User: The target is a KTSC domain-containing protein from Chitinophaga.

Target sequence: MTMTTEQYLINITYAGKVLQLPVRIIHEGFFYKICVDIDGTEVSFARDDHNGLRPMNHQKDFEPQFLYLVGKAIQQQRLAYN

Starting minibinder: SKNSNNIYFIFMRKQMRGAIKFLRLIIKQLKENGKVKKKNKSLLKKAKKMLKSEISFLRDYKEQGLASEEELEILEEAEEVLEELEELEEEQ

In silico complex, binder last:
């Protein structure tokens, strides 16, 4: 099964700052993983029970509201086509 | 506004289309040979589980009036292919 990786950028406004975060989509067959690089830390996101995205690791390393905004940006922001 | 071009929906649609195509191949195998090839059994289980999860998600989106035309078409195709597959599996 071949793994491929695609990278995109999302924009977050938090604490008066605009942050641009790399999002990696890692494919393995039909399946994908969503990973975000936040200050050198790779945070994985997955669907929660409410059809949103929640962090799967590093939850204690960042403010909950920030990680919420990251998850919403992944779900809602239009992709910037290169 | 529609969410057609966000990261989540683009990859969800790609994933669902790949799974639908795969399930159609499995349906053909069942109709022609009466069984699923051993090499495909694990992937079939995973594809069915993922597709059922995405169907549940898209049904909620449809009921809220948020699903695009493309998402509604994929949902219908996914429901049809799973129903046909499950019918064939019951005949085994």
């Amino acid at each position: 099964m071949t793994m491929t990786t695609e990278q995109y950028l999302i924009n977050i406004t938090y604490a008066g700052k605009v942050l641009q975060l790399p999002v990696r989509i890692i494919h393995e067959g039909f399946f994908y993983k969503i990973c975000v690089d936040i200050d050198g830390t790779e945070v994985s996101f997955a669907r929660d029970d409410h059809n949103g995205l929640r962090p799967m690791n590093h939850q204690k390393d960042f403010e909950p509201q920030f990680l919420y905004l990251v998850g919403k940006a992944i779900q809602q922001q239009r992709l910037a086509y290169n | 506004s529609k969410n057609s071009n966000n990261i989540y929906f683009i990859f969800m649609r790609k994933q669902m289309r790949g799974a639908i195509k795969f399930l159609r191949l499995i349906i053909k195998q069942l109709k022609e040979n009466g069984k699923v090839k051993k090499k495909n059994k694990s992937l079939l289980k995973k594809a069915k589980k993922m597709l059922k999860s995405e169907i549940s998600f898209l049904r909620d989106y449809k009921e809220q009036g948020l699903a695009s035309e493309e998402e509604l078409e994929i949902l219908e195709e996914a429901e049809e292919v799973l129903e046909e597959l499950e019918e064939l599996e019951e005949e085994q």

Every structure and binding outcome here is a prediction, and nothing is measured.

What happens with leucine in place of the binder's Lys14 and asparagine in place of its Glu54?

Model: The starting binder has no reliable placement on the target, so these residues, in helices 1 and 2 respectively, have no assignable contacts. The mutant ranks worse and is dropped. It cannot be placed reliably either, so contacts offer no explanation.

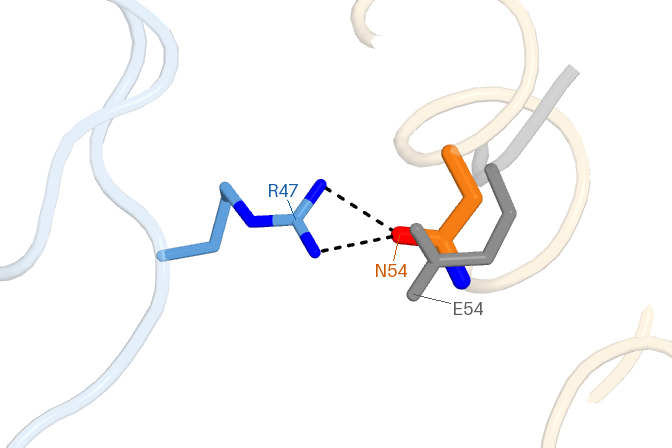
Asparagine in place of Glu54, with the old side chain gray, the new one orange and target Arg47 blue. Only one of the repeated predictions is pictured each time, with dashes for its possible hydrogen bonds; only those that persist from model to model count as bonds in the text.

User: What about histidine in place of Phe11?

Model: Phe11, in helix 1, likewise has no dependable contacts. This mutant ranks better and becomes the running best. His11 hydrogen-bonds to target Glu6, Tyr8 and His27, and nestles against them, Ile25 and Tyr32. The site probably suits a ring whose nitrogens can make bonds that phenylalanine cannot.

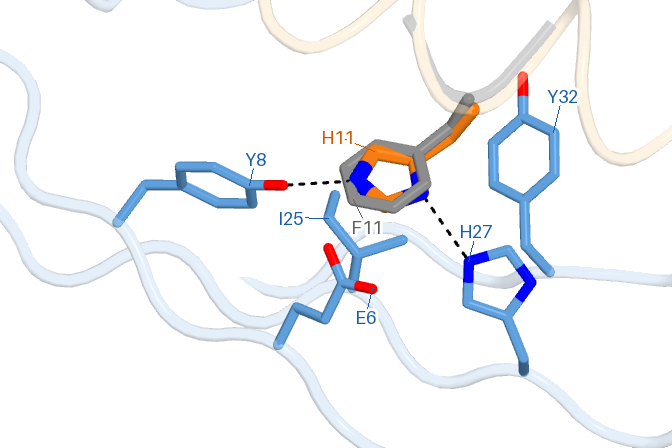
Histidine in place of Phe11, with target Glu6, Tyr8, Ile25, His27 and Tyr32.

User: And phenylalanine in place of Asn3, with valine in place of Glu54?

Model: Loop residue Asn3 grazes target Arg78, while Glu54 forms a salt bridge with target Arg47. Predicted binding is weaker, so neither edit stays. The binder's placement becomes uncertain, plausibly because valine cannot pair with arginine, though either edit could be responsible.

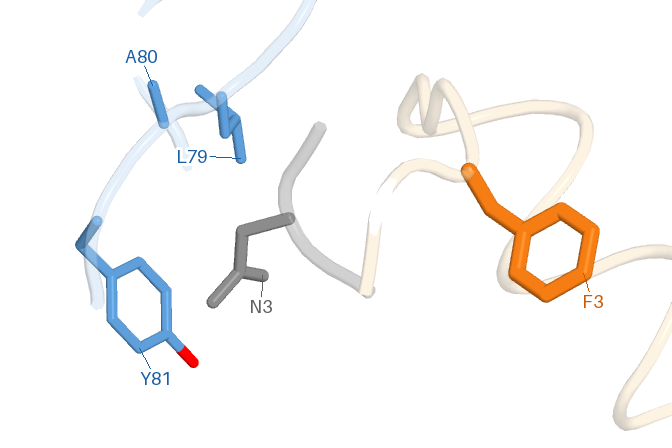
Phenylalanine in place of Asn3, overlaid on the earlier pose, with target Leu79, Ala80 and Tyr81.

User: How about arginine in place of Lys46 and aspartate in place of Glu54?

Model: In helix 2, Lys46 rests against target Phe31 and Glu54 pairs with target Arg47. The mutant ranks better, and both edits carry forward. The new residues keep those contacts. Binder Tyr8 and Gln15 gain packing with target Ile34 and Phe30 respectively, while binder Leu43 leaves Phe30. Keeping the charges but altering their reach may seat the helices better.

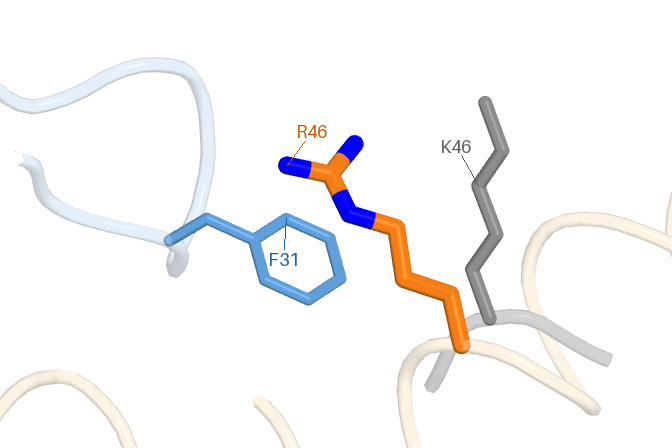
Arginine in place of Lys46, with target Phe31.

User: What does leucine in place of Gly18 do?

Model: Gly18, in helix 1, just brushes target Phe30. The mutant ranks worse, so glycine stays. Leu18 and binder Leu43 now lie against Phe30, but binder Gln15 stops packing with target Phe30 and Phe31, and its hydrogen bond moves from the backbone of target Tyr32 to that of Phe30. The added bulk seems to displace Gln15.

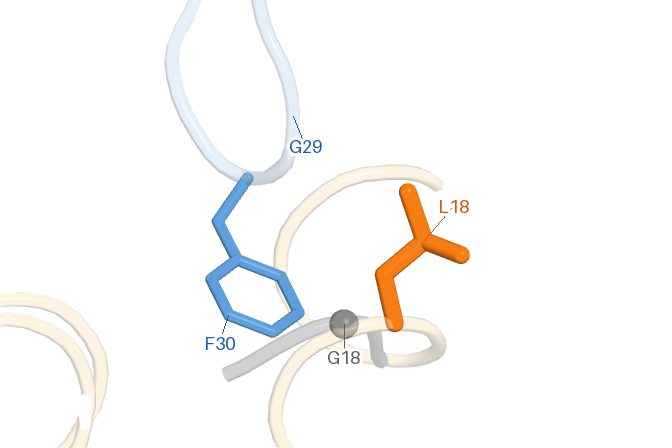
Leucine in place of Gly18, with target Gly29 and Phe30.

User: And methionine in place of Gln15, with tryptophan in place of Ser53?

Model: Gln15, in helix 1, lies along target Phe30, Phe31 and Tyr32 and bonds to Tyr32's backbone. Ser53, in helix 2, hydrogen-bonds to target Arg47 through both backbone and side chain. Predicted binding is far weaker, and the edits are discarded. No trustworthy pose remains. Lost side-chain hydrogen bonds or tryptophan's bulk could be the cause.

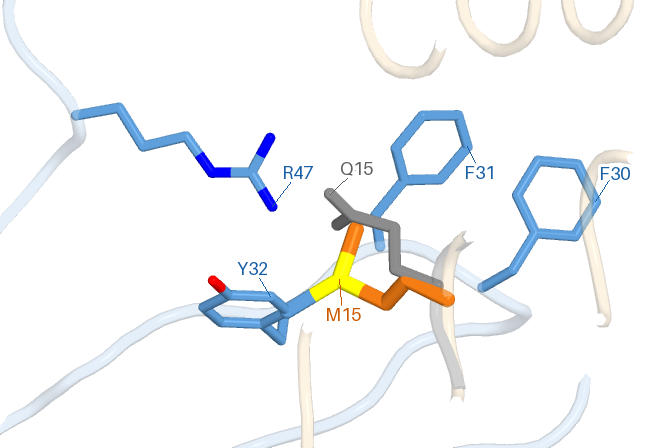
Methionine in place of Gln15, with target Phe30, Phe31, Tyr32 and Arg47.

User: What about leucine in place of Met12 and arginine in place of Lys14?

Model: In helix 1, Met12 skims target Tyr32 and Arg47, while Lys14 pairs with target Glu6 and leans on His27. The mutant ranks better, becoming the running best. Both replacements keep the same partners, and binder His11 loses its packing with Glu6, so the contacts do not explain the gain.

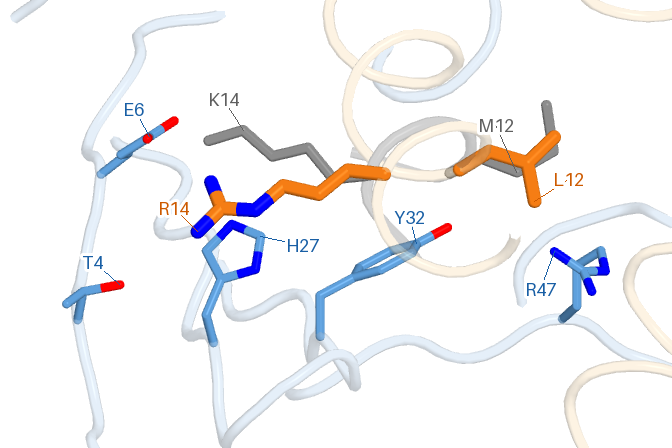
Leucine in place of Met12 and arginine in place of Lys14, with target Glu6, His27, Tyr32 and Arg47.

User: How does methionine in place of Leu25 fare?

Model: Leu25, in helix 1, makes no lasting contact with the target. Predicted binding is essentially unchanged, and leucine stays. Methionine finds no partner either, as expected of a position outside the interface.

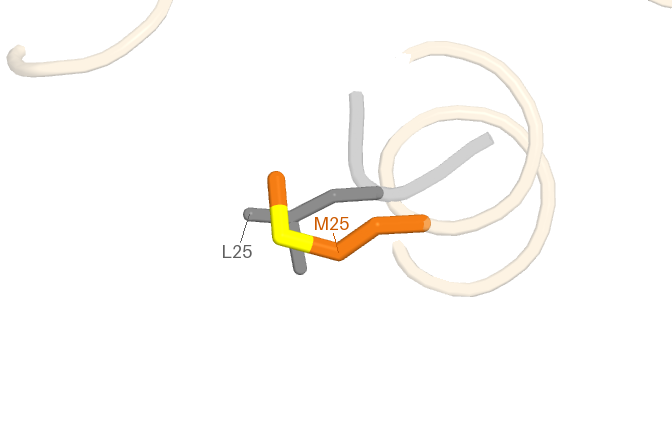
Methionine in place of Leu25, with no target residue near enough to show.

User: And asparagine in place of Lys2?

Model: Lys2 sits in a loop, without a consistent target partner. The mutant ranks about level, leaving the running best as it is. Asn2 only grazes target Arg78, probably too lightly to matter.

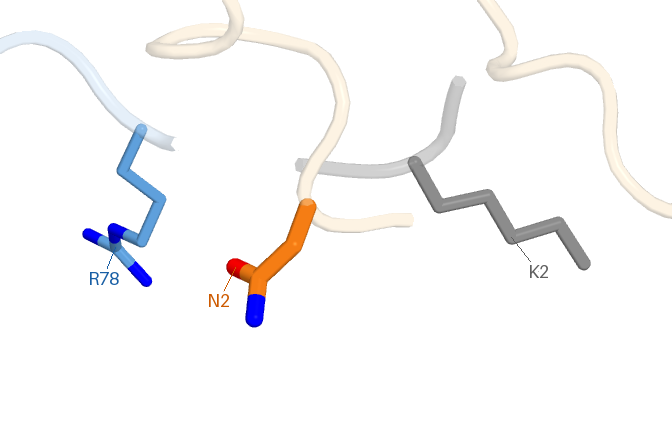
Asparagine in place of Lys2, with target Arg78 and the old binder overlaid on the new pose.

User: What about histidine in place of Arg46?

Model: Arg46 lies against target Phe31. Predicted binding is weaker, so arginine remains. His46 keeps that contact and binder Leu43 meets target Phe30, but binder Gln15 loses its packing with Phe31 and its bond to target Tyr32's backbone. The shorter, stiffer side chain may shift how this aromatic stretch is held.

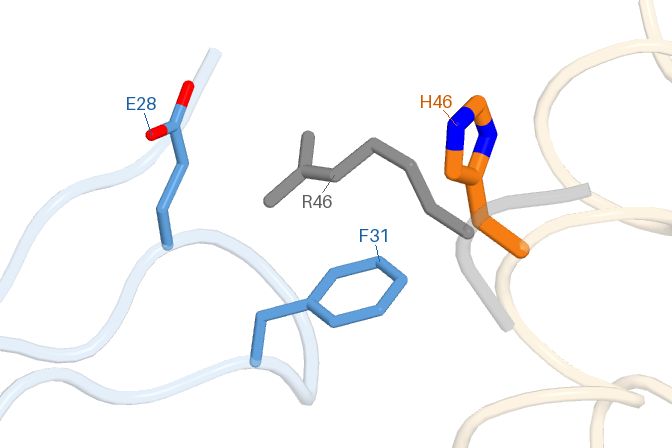
Histidine in place of Arg46, with target Glu28 and Phe31.

User: And alanine in place of Met50?

Model: Met50, in helix 2, presses against target Phe30 and Phe31. This mutant ranks better and is carried forward. Ala50 touches only Phe31, and binder Gln15 loses its bond to target Tyr32's backbone. Those losses do not explain the gain, though a small side chain may leave the rings more room.

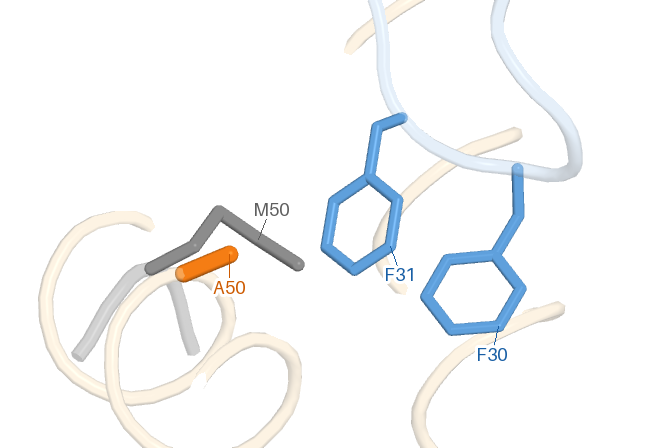
Alanine in place of Met50, with target Phe30 and Phe31.

User: What happens with glutamate in place of Gln15 and tyrosine in place of Arg46?

Model: Gln15 contacts target Phe30, Phe31 and Tyr32. Arg46 touches Phe31 and now forms a salt bridge with target Glu28. The mutant ranks far worse and is dropped. Glu15 pairs with target Arg47 but leaves Phe31, Tyr46 keeps Phe31 but loses the bridge, and binder Leu43 leaves target Met1. Both the lost bridge and a carboxylate beside aromatic rings could be costly.

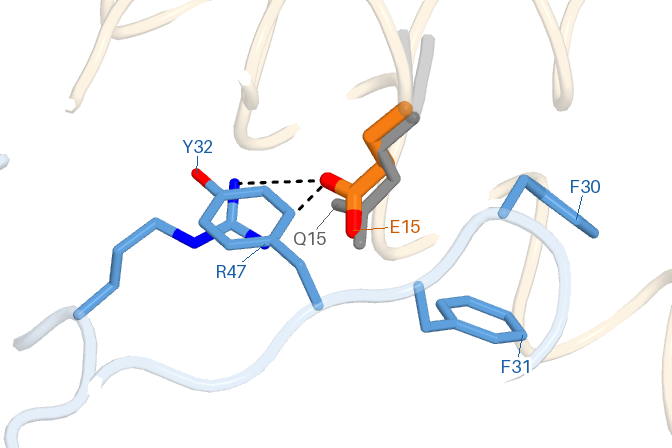
Glutamate in place of Gln15, with target Phe30, Phe31, Tyr32 and Arg47.

User: How about threonine in place of Asn6, arginine in place of Ile10 and aspartate in place of Glu71?

Model: Loop residue Asn6 hydrogen-bonds to the backbone of target Gln75, Gln76 and Gln77. Ile10 in helix 1 and Glu71 in helix 3 have no regular target partners. Predicted binding is stronger, and all three edits join the running best.

Thr6 fits against target Gln76, Gln77 and Arg78. Arg10 forms a salt bridge with target Glu6, hydrogen-bonds to target Tyr8 and touches Leu79, while Asp71 stays unengaged. Binder Ile7 trades Leu79 for packing and a backbone-to-backbone bond with Gln77, and binder His11 loses its Glu6 bond and its packing with target His27. Arginine's reach and the reseated loop are plausible contributors, but no edit is isolated.

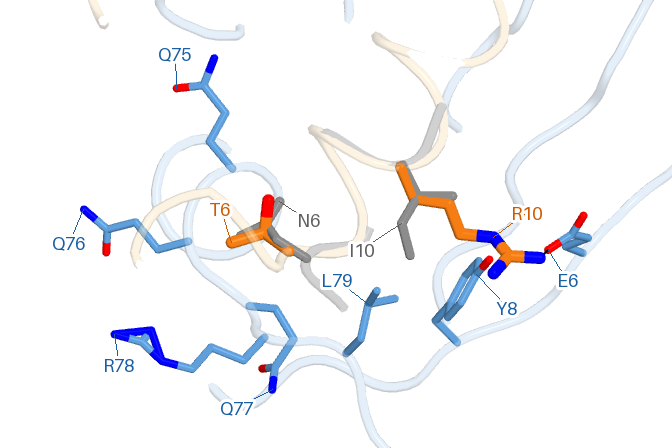
Threonine in place of Asn6 and arginine in place of Ile10, with target Glu6, Tyr8 and Gln75 through Leu79.

User: And serine in place of both Thr6 and Arg14?

Model: Thr6 lies along target Gln76 through Arg78. Arg14 leans on target His27 and now bonds to the backbone of Gly29. The mutant ranks worse, so neither serine stays. Ser6 bonds to target Gln75's backbone, and Ser14 merely brushes target Phe30. Binder Ser56 gains a hydrogen bond to target Asn51, while binder Ile7 leaves target Ile25. The smaller side chains probably sacrifice too much packing.

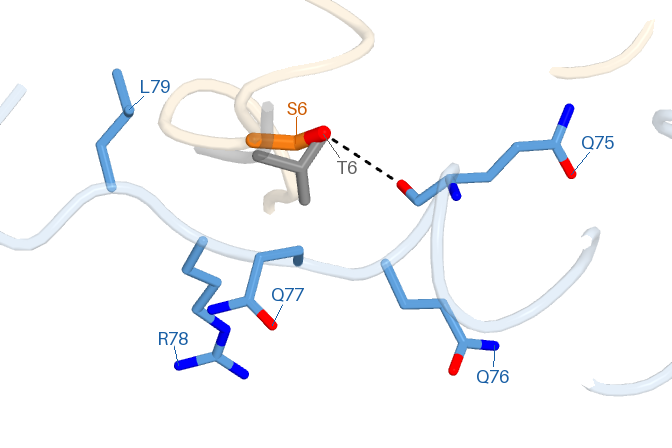
Serine in place of Thr6, with target Gln75 through Leu79.

User: What does glutamate in place of Asp54 do?

Model: Asp54 holds the salt bridge to target Arg47. Predicted binding is far weaker, and aspartate is retained. Glu54 scarcely contacts Arg47, binder Tyr8 shifts its packing from target Ile34 and Ile74 to Arg47, and binder Leu43 leaves target Met1. Glutamate makes this bridge in earlier designs, so its extra length apparently matters in the present arrangement.

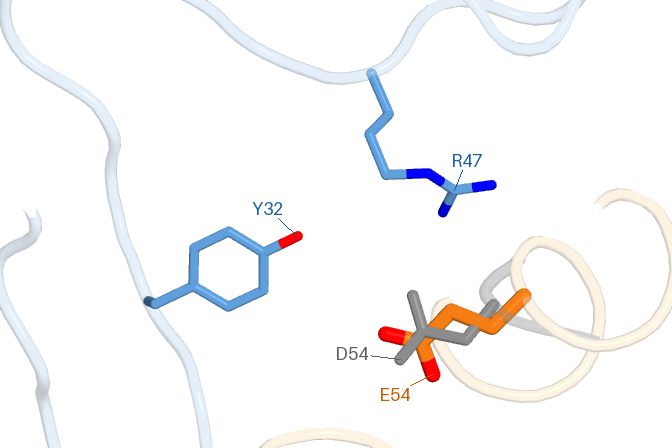
Glutamate in place of Asp54, with target Tyr32 and Arg47.

User: And arginine in place of Gln15?

Model: Gln15 touches target Phe30, Phe31 and Tyr32, and again bonds to Tyr32's backbone. The mutant ranks worse and is set aside. Arg15 keeps the packing but loses that bond and brings positive charge near target Arg47, a likely repulsion. Binder Arg14 trades target Gly29 for Glu6, and binder Asn5 and His11 gain packing with target Asn82 and His27 respectively. Binder Arg10 loses its bond to target Tyr8, and binder Leu43 leaves target Met1.

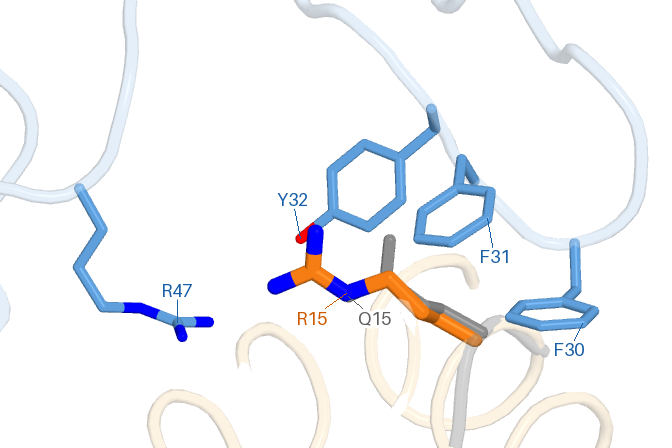
Arginine in place of Gln15, with target Phe30, Phe31, Tyr32 and Arg47.

User: Which design is best overall?

Model: The one carrying Thr6, Arg10, His11, Leu12, Arg14, Arg46, Ala50, Asp54 and Asp71. It ranks far better than the start, with a confidently predicted interface.

Its sequence: SKNSNTIYFRHLRRQMRGAIKFLRLIIKQLKENGKVKKKNKSLLKRAKKALKSDISFLRDYKEQGLASEEDLEILEEAEEVLEELEELEEEQ

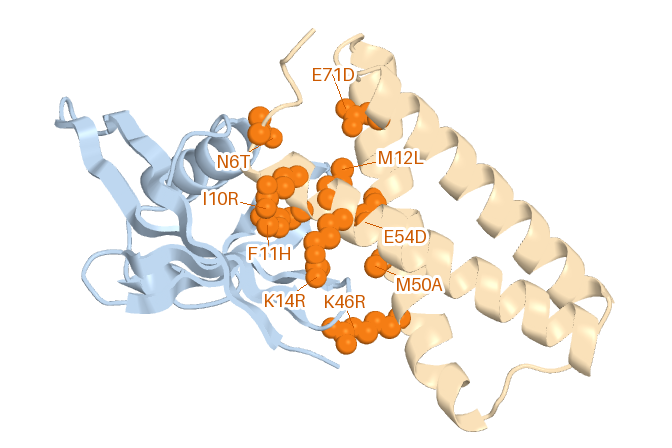
The whole final complex, with the target pale blue, the binder pale orange and side chains that differ from the start as orange spheres.

User: What does this target want from a binder?

Model: The predictions favor a hydrogen-bonding ring, histidine, at binder position 11, facing target Tyr8 and His27. Flanking arginines at 10 and 14 reach target Glu6 and His27, though neither is tested alone. Binder Thr6 and Ile7 fit along the target around Gln77, and binder Tyr8 covers hydrophobic target Ile34, Leu53 and Ile74.

Around target Phe30 and Phe31, they favor neutral glutamine at binder position 15, small residues at 18 and 50, and arginine at 46, which also reaches target Glu28. Target Arg47 is best met by a short acid, aspartate, at 54, alongside hydrogen bonds from binder Ser53.

They disfavor leucine's bulk at 18, histidine at 46, the longer glutamate at 54 and positive charge at 15. Less certainly, since those edits come paired with others, they also disfavor negative charge at 15 and an uncharged residue at 54.